Biochemist: What is the target, and where does the binder sit?

Structural biologist: It is an MPN domain-containing protein. A nanobody is modelled against a site made of helices, strands and the adjoining loops.

Biochemist: The target sequence is: MKKISDIPESDRPREKLQQKGAEALSDPELMAVLLGKGTVRHDVLYIAERVVKTLDVAGSKPDLKELLAIDGVGPAKATLIAAALEFVRRRIRPEGLRIASPSDVLPIIRHYADRKQEHFLCISLNGANEVIASRVVSVGLVNRTQVHPREVFADPITDRATAIIVAHNHPSGSLKPSKEDMEVTRQLKSAGGILGICLLDHIIFNGKGYYSFSDDGKI

The starting nanobody is: QVQLQESGGGLVQPGGSLRLSCAASGFTISSRHMNWVRQAPGEGREWVSSISSRRGYIYYADSVKGRFTIARDNVKNTLYLLMDSLKSDDTAVYYCARAPPGYYWDPDYFDSWGQGTQVTVSS

Predicted structure:
């Protein structure tokens, strides 16, 4: 893990944002700018990375307790993060986004495209195919053990979802589904049929494009 | 051998209409995302429209939305671009292009291209 002082000045988060714009920053870099400074024990980039991990798992709205459990996040940083998320929520309305095609999913998932590990996401939908929530289910290799129906459907059941869309990034850049991607898709479709929560699509994506199981006739 | 052959270009007055065709051979046109891309003289390539593989989801660039219609005839293995309300800014060579499996938003990743057909909008 790198300290900010180990990074060339032009690549430091604040300088990078000023010179190249916010779009050039990774999620940890953006969070580091928001947090401002680290603590005696932890550099701000270290704290930012842990916050991003927590947000990925918590979906759209972690509670204050979850934020405070992060090493390096005290009351001041936790309230700052909570306020920022609520402010953004009021200005952007990801809830109720209607999904009619695979490209409608991209605004929800595209910022995971540059992650070094596979992030497997589940998007819960209501009866009108409007987004209820988006959550990271697993980080790491996509396989039937780590992406099991009990893990994927737990939150959608609580959401009262009638459908889900799942997605994951391919850091290697290929959009071709693996054998494990196909098997996970088959397994989740079968479980969804039993639970009354339809698997509408599985989307594989990277920074260059996406692959849709539904569009390719594989679901 | 994969081949794409465009036709239907020509000279048209502003407000006019044209239908471009792209005959595909060597693959089933519905098995891949198919694209129209245009290139005006001295400019880079500009993506115009796409139709996705089996489900046929349709996408347009903002500059042509509401004026152009992409269509596919799976029996004839042919892609179409119906262009209405043409403007001088639409003057370009129009290419039919195939994506590798999946959808790619940068034409640099398209794996097969036609020769192009010239569309000129002039009064």
């Amino acid at each position: 893990m790198k300290k900010i002082s180990d990074i060339p000045e032009s690549d430091r988060p604040r300088e990078k944002l000023q010179q190249k714009g916010a779009e050039a920053l990774s999620d940890p870099e953006l969070m580091a700018v928001l947090l401002g400074k680290g603590t005696v024990r932890h550099d701000v980039l270290y704290i930012a990375e842990r916050v991003v991990k927590t947000l990925d798992v918590a979906g759209s709205k972690p509670d204050l307790k979850e934020l405070l459990a992060i090493d390096g996040v005290g009351p001041a940083k936790a309230t700052l993060i909570a306020a920022a998320l609520e402010f953004v929520r009021r200005r952007i309305r990801p809830e109720g986004l209607r999904i009619a095609s695979p490209s409608d999913v991209l605004p929800i998932i595209r910022h995971y495209a540059d992650r070094k590990q596979e992030h497997f996401l589940c998007i819960s939908l209501n009866g009108a195919n409007e987004v209820i929530a988006s959550r990271v289910v697993s980080v790491g290799l996509v396989n039937r053990t780590q992406v099991h129906p009990r893990e994927v459907f737990a939150d959608p059941i609580t959401d009262r979802a009638t459908a889900i869309i799942v997605a994951h990034n391919h850091p290697s850049g290929s959009l071709k589904p693996s054998k494990e991607d196909m098997e996970v898709t088959r397994q989740l479709k079968s479980a969804g049929g039993i639970l009354g929560i339809c698997l509408l699509d599985h989307i594989i994506f990277n920074g260059k494009g996406y692959y849709s199981f539904s569009d390719d006739g594989k679901i | 051998q994969v081949q794409l052959q465009e036709s239907g270009g020509g000279l048209v007055q502003p407000g006019g209409s044209l239908r471009l065709s792209c005959a595909a051979s060597g693959f089933t046109i519905s098995s891949r995302h198919m694209n129209w891309v245009r290139q005006a003289p001295g400019e880079g390539r500009e993506w115009v429209s796409s139709i996705s593989s089996r489900r046929g989801y349709i996408y347009y660039a903002d500059s042509v939305k509401g004026r152009f219609t992409i269509a596919r005839d799976n029996v004839k293995n042919t892609l179409y671009l119906l262009m209405d309300s043409l403007k001088s800014d639409d003057t370009a060579v129009y290419y039919c292009a195939r994506a590798p499996p999946g959808y790619y938003w940068d034409p640099d990743y398209f794996d097969s291209w036609g020769q192009g057909t010239q569309v000129t909008v002039s009064s």

How are edits judged?

Structural biologist: Structures and outcomes alike are computed predictions, with nothing measured at the bench. Each trial edits the parent sequence, meaning the best design so far. Numbering runs sequentially along each chain, without an antibody scheme.

Biochemist: What do Y103S and Y109Q in CDR3 do?

Structural biologist: The variant is predicted to bind more weakly. Y103 pairs its backbone with target Y210 and rests against it, while Y109 lies against target K208. Losing aromatic surface may be the cost, but the variant cannot be placed reliably.

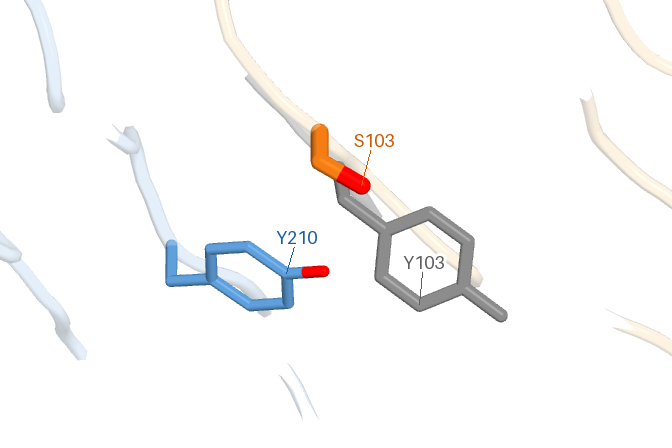
Y103S beside target Y210, with the old side chain gray, the new one orange and target residues blue. In every panel, a dashed line is a polar contact in that particular model; the text goes by what most predictions agree on, which may be fewer bonds.

Biochemist: And H33R in CDR1 with Y57D in CDR2?

Structural biologist: This is also expected to be a weaker binder. H33 only grazes target D215, whereas Y57 covers target S101, P102 and D215. The new contacts are uncertain, though aspartate would offer less surface and might repel D215.

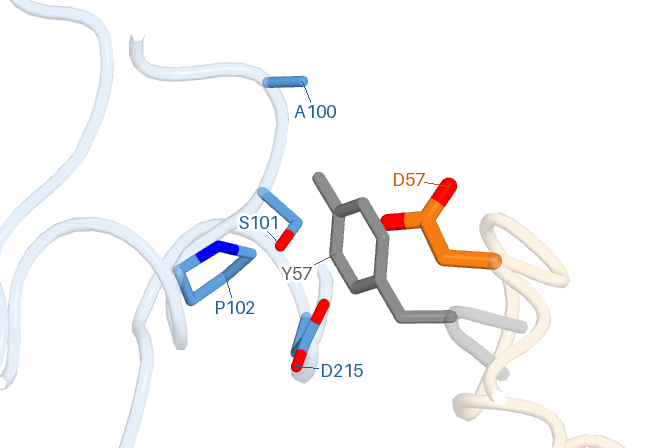
Y57D with target A100, S101, P102 and D215.

Biochemist: What about R54Q and R55Q in CDR2?

Structural biologist: They are predicted to stabilize the complex, and both enter the parent sequence. The arginines hydrogen bond to target D215, and R55 also to S214; neither glutamine keeps a steady contact. The nanobody shifts, and its S52 and S53 lose bonds to D215. In exchange, binder Y59 bonds to target S103, binder G102 pairs backbones with target S212, and binder Y103 meets target L175. The gain may come from that rearrangement.

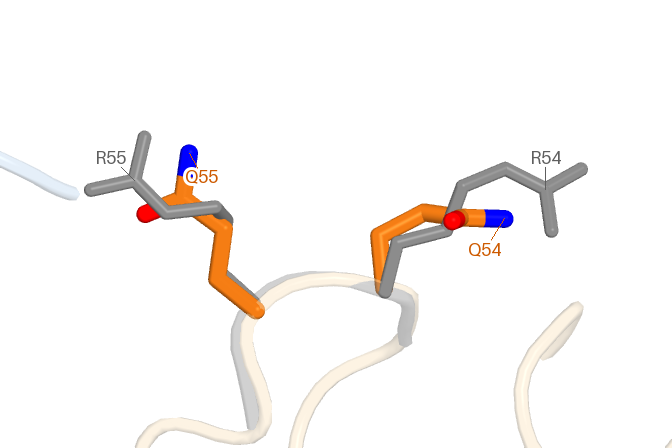
R54Q and R55Q, with the old binder laid onto the new pose.

Biochemist: How does Y59F with G102P fare?

Structural biologist: It is expected to be a much weaker binder. Y59, in CDR2, hydrogen bonds to target S101 and S103, and the backbone of G102, in CDR3, to target S212 and D215. Phenylalanine lacks the hydroxyl, while proline restricts the backbone and removes its amide hydrogen. No dependable pose emerges, and the effects cannot be separated.

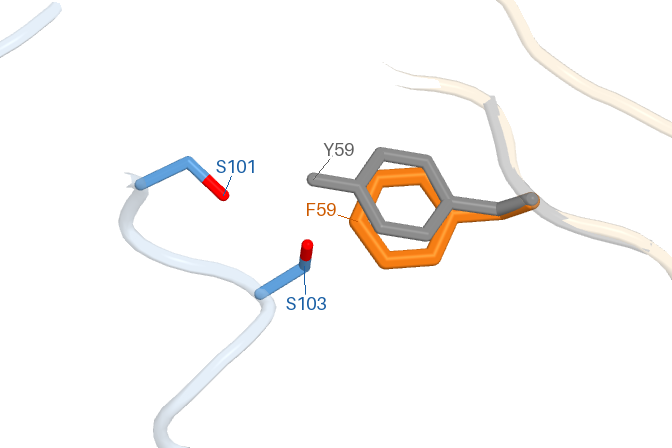
Y59F near target S101 and S103, with the variant laid onto the earlier design's pose.

Biochemist: And Y59W with Y104R?

Structural biologist: That pair is predicted to destabilize the complex greatly. Besides enlarging residue 59, it replaces a CDR3 tyrosine that lies against target Y210 and D215 and hydrogen bonds to both. Flexible arginine may substitute poorly for that ring, although the new arrangement is unresolved.

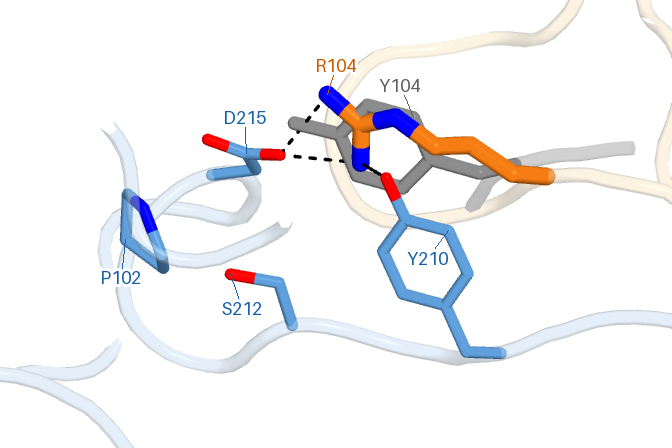
Y104R with target P102, Y210, S212 and D215.

Biochemist: What happens with Y59N and P101I?

Structural biologist: This variant is predicted to bind more tightly and becomes the parent sequence. N59 gives up the tyrosine's hydrogen bonds and only brushes target S103. In CDR3, P101 scarcely reaches target Y211 and D216, whereas I101 settles against Y211, plausibly a useful hydrophobic contact. The pose shifts again: binder S52 and S53 regain bonds to target D215, while binder G102 releases target S212. Neither edit can take sole credit.

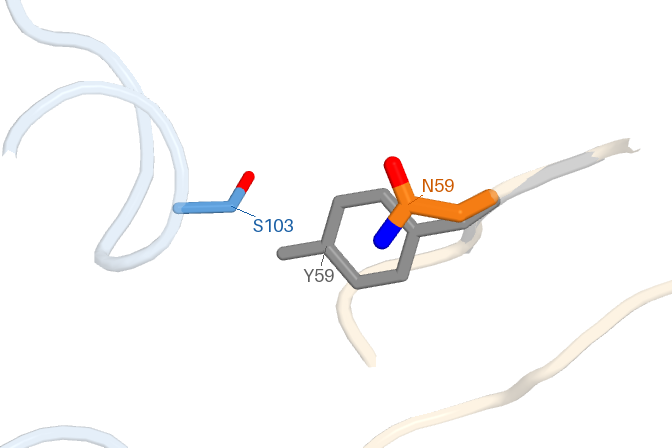
Y59N near target S103, with the old binder laid onto the new pose.

Biochemist: What of I101T and Y104L?

Structural biologist: Binding is predicted to be far weaker. In the parent sequence, I101 sits against target Y211, and Y104 against target L175 and K208. Their smaller replacements merely skim those residues, suggesting that bulk matters here. Binder Y109 gains a hydrogen bond to K208, but binder W105 loses one to that residue's backbone.

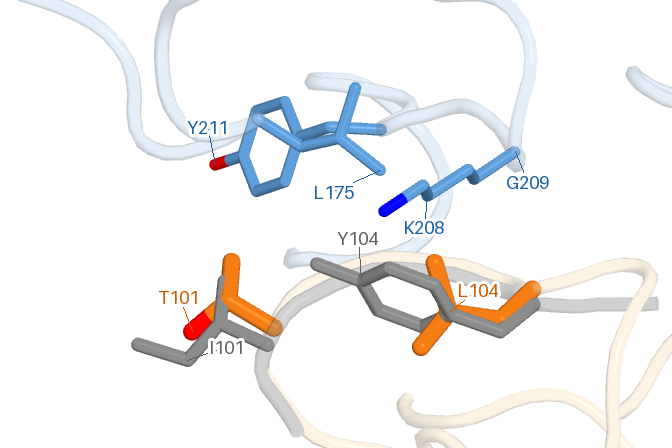
Y104L and I101T with target L175, K208, G209 and Y211.

Biochemist: And Q54Y with W105D?

Structural biologist: A much weaker binder is expected. Q54 now touches target D215 and D216 and pairs backbones with D215. W105, in CDR3, spreads across target L106, G207, K208 and G209, bonding to the backbone of G207 and K208. A small, charged aspartate probably cannot replace that broad ring, but the variant's placement is uncertain.

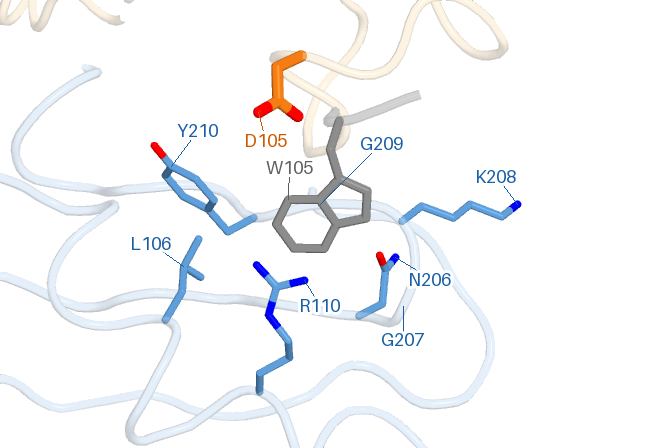
W105D with target L106, R110 and N206 through Y210, the variant laid onto the earlier design's pose.

Biochemist: How about Y103F and Y109R?

Structural biologist: Together they are predicted to destabilize the complex severely. Y103 lies along target Y210 and Y109 against target K208, while the replacements have no trustworthy modelled contacts. Phenylalanine removes only a hydroxyl, whereas arginine brings positive charge that the lysine may repel.

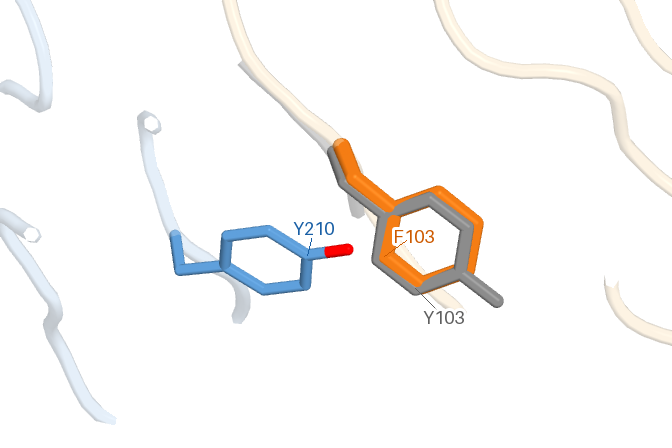
Y103F beside target Y210.

Biochemist: What do Q55T and W105E give?

Structural biologist: The nanobody is predicted to bind far more weakly. T55 still touches and bonds to target D215 but loses the glutamine's bond to target S214. E105 holds none of the tryptophan's contacts, and binder H33 and S53 lose bonds to D215. Both acidic replacements suggest that W105 matters, though neither comes alone.

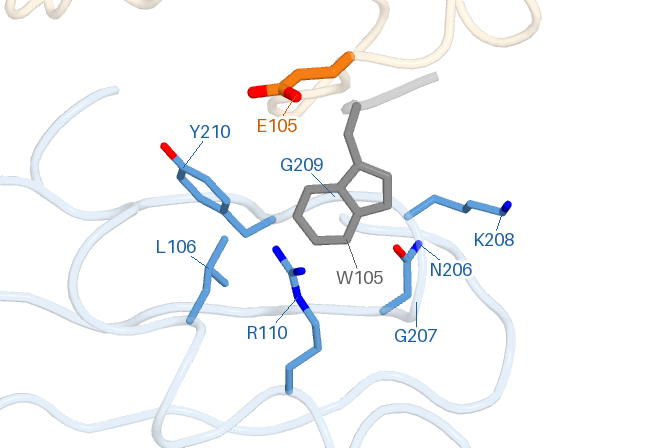
W105E with target L106, R110 and N206 through Y210.

Biochemist: And N59H with Y103F?

Structural biologist: Predicted binding is about the same, so the parent sequence stays. H59 turns a glancing contact with target S103 into a hydrogen bond, and F103 keeps the packing and backbone pairing with target Y210. The hydroxyl therefore looks dispensable, which points toward Y109R as the problem in the earlier trial.

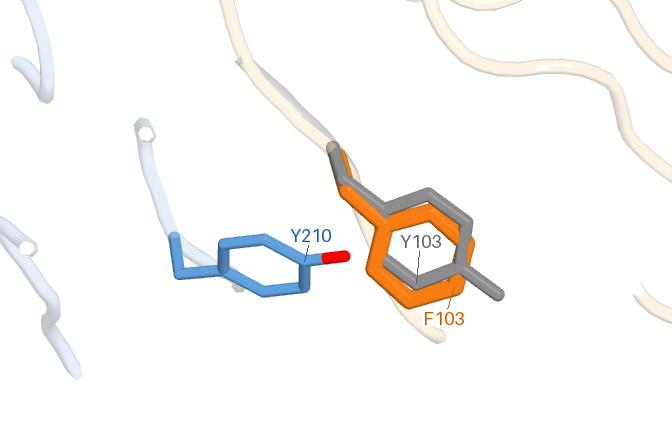
Y103F next to target Y210.

Biochemist: What about Q54I and N59S?

Structural biologist: The complex is predicted to be about as stable, and neither edit is kept. Like glutamine, I54 touches target D215 and D216 and bonds to D215 through its backbone, which may explain the tolerance. S59 loses the faint contact with target S103 at no apparent cost.

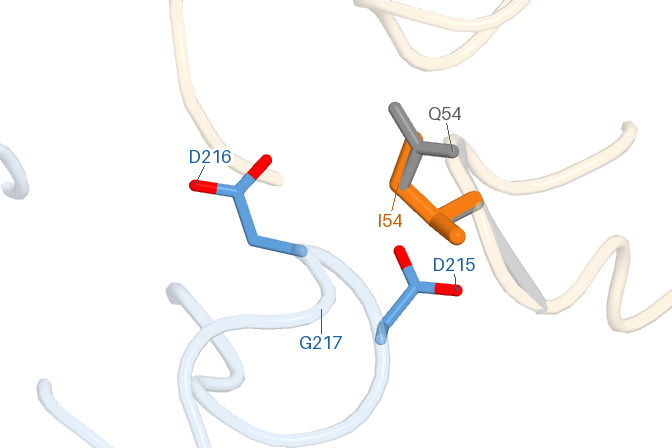
Q54I with target D215, D216 and G217.

Biochemist: How do H33A and Y109E fare?

Structural biologist: The result is expected to be a stronger binder and becomes the parent sequence. A33 gives up the histidine's hydrogen bond to target D215. E109 still lies against target K208 and adds a salt bridge to it. Charge pairing is a plausible reason, consistent with the glutamine and arginine trials at this position, but H33A may contribute.

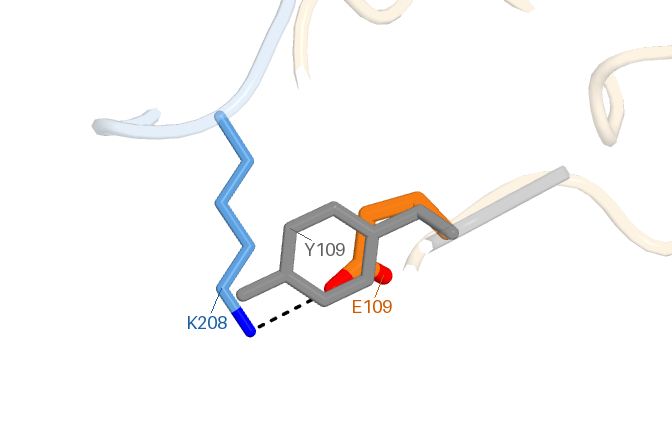
Y109E beside target K208.

Biochemist: And S53N with G102M?

Structural biologist: These are predicted to destabilize the complex sharply. S53, in CDR2, grips target D215 through backbone and side-chain hydrogen bonds, while G102 lightly touches target Y210 and Y211. Larger residues may crowd either spot, though there is no reliable pose to confirm it.

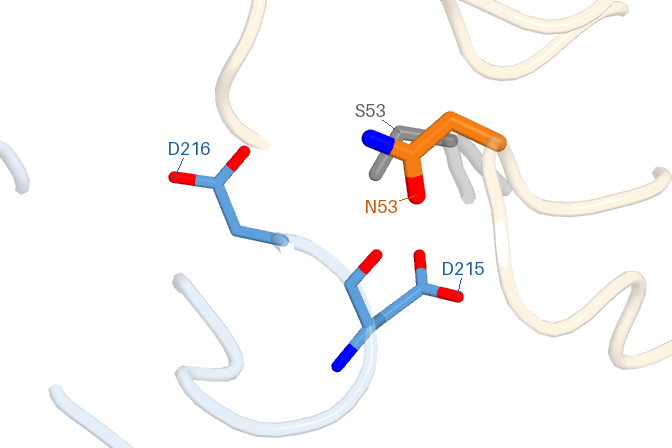
S53N with target D215 and D216.

Biochemist: Which design comes out best overall?

Structural biologist: The one carrying H33A, R54Q, R55Q, Y59N, P101I and Y109E. Its interface is confidently modelled, and it is predicted to bind far more tightly than the starting nanobody.

Its sequence is: QVQLQESGGGLVQPGGSLRLSCAASGFTISSRAMNWVRQAPGEGREWVSSISSQQGYINYADSVKGRFTIARDNVKNTLYLLMDSLKSDDTAVYYCARAPIGYYWDPDEFDSWGQGTQVTVSS

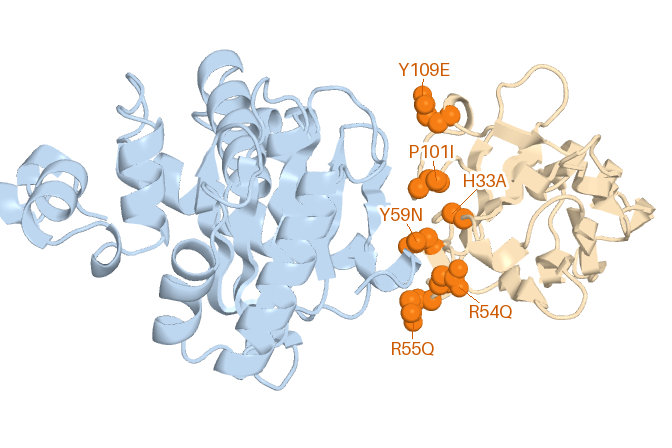
The final complex, with the target pale blue, the binder pale orange and side chains that differ from the start as orange spheres.

Biochemist: So what does this target want from a binder?

Structural biologist: The predictions favor a CDR2 that surrounds target D215 with hydrogen bonds from small, polar S52 and S53 and the backbone at 54 and 55, with aromatic Y57 alongside. In CDR3, they favor hydrophobic I101 against target Y211, an aromatic residue at 103 along target Y210, Y104 against target L175 and K208, W105 across target L106 and G207 through G209, and acidic E109 beside K208.

Binder positions 54 and 59 appear to accept several side chains. Because the edits come in pairs, the warnings are inferences: avoid acids at 57 or 105, positive charge at 109, larger residues at 53 or 102, and loss of the rings at 103 or 104.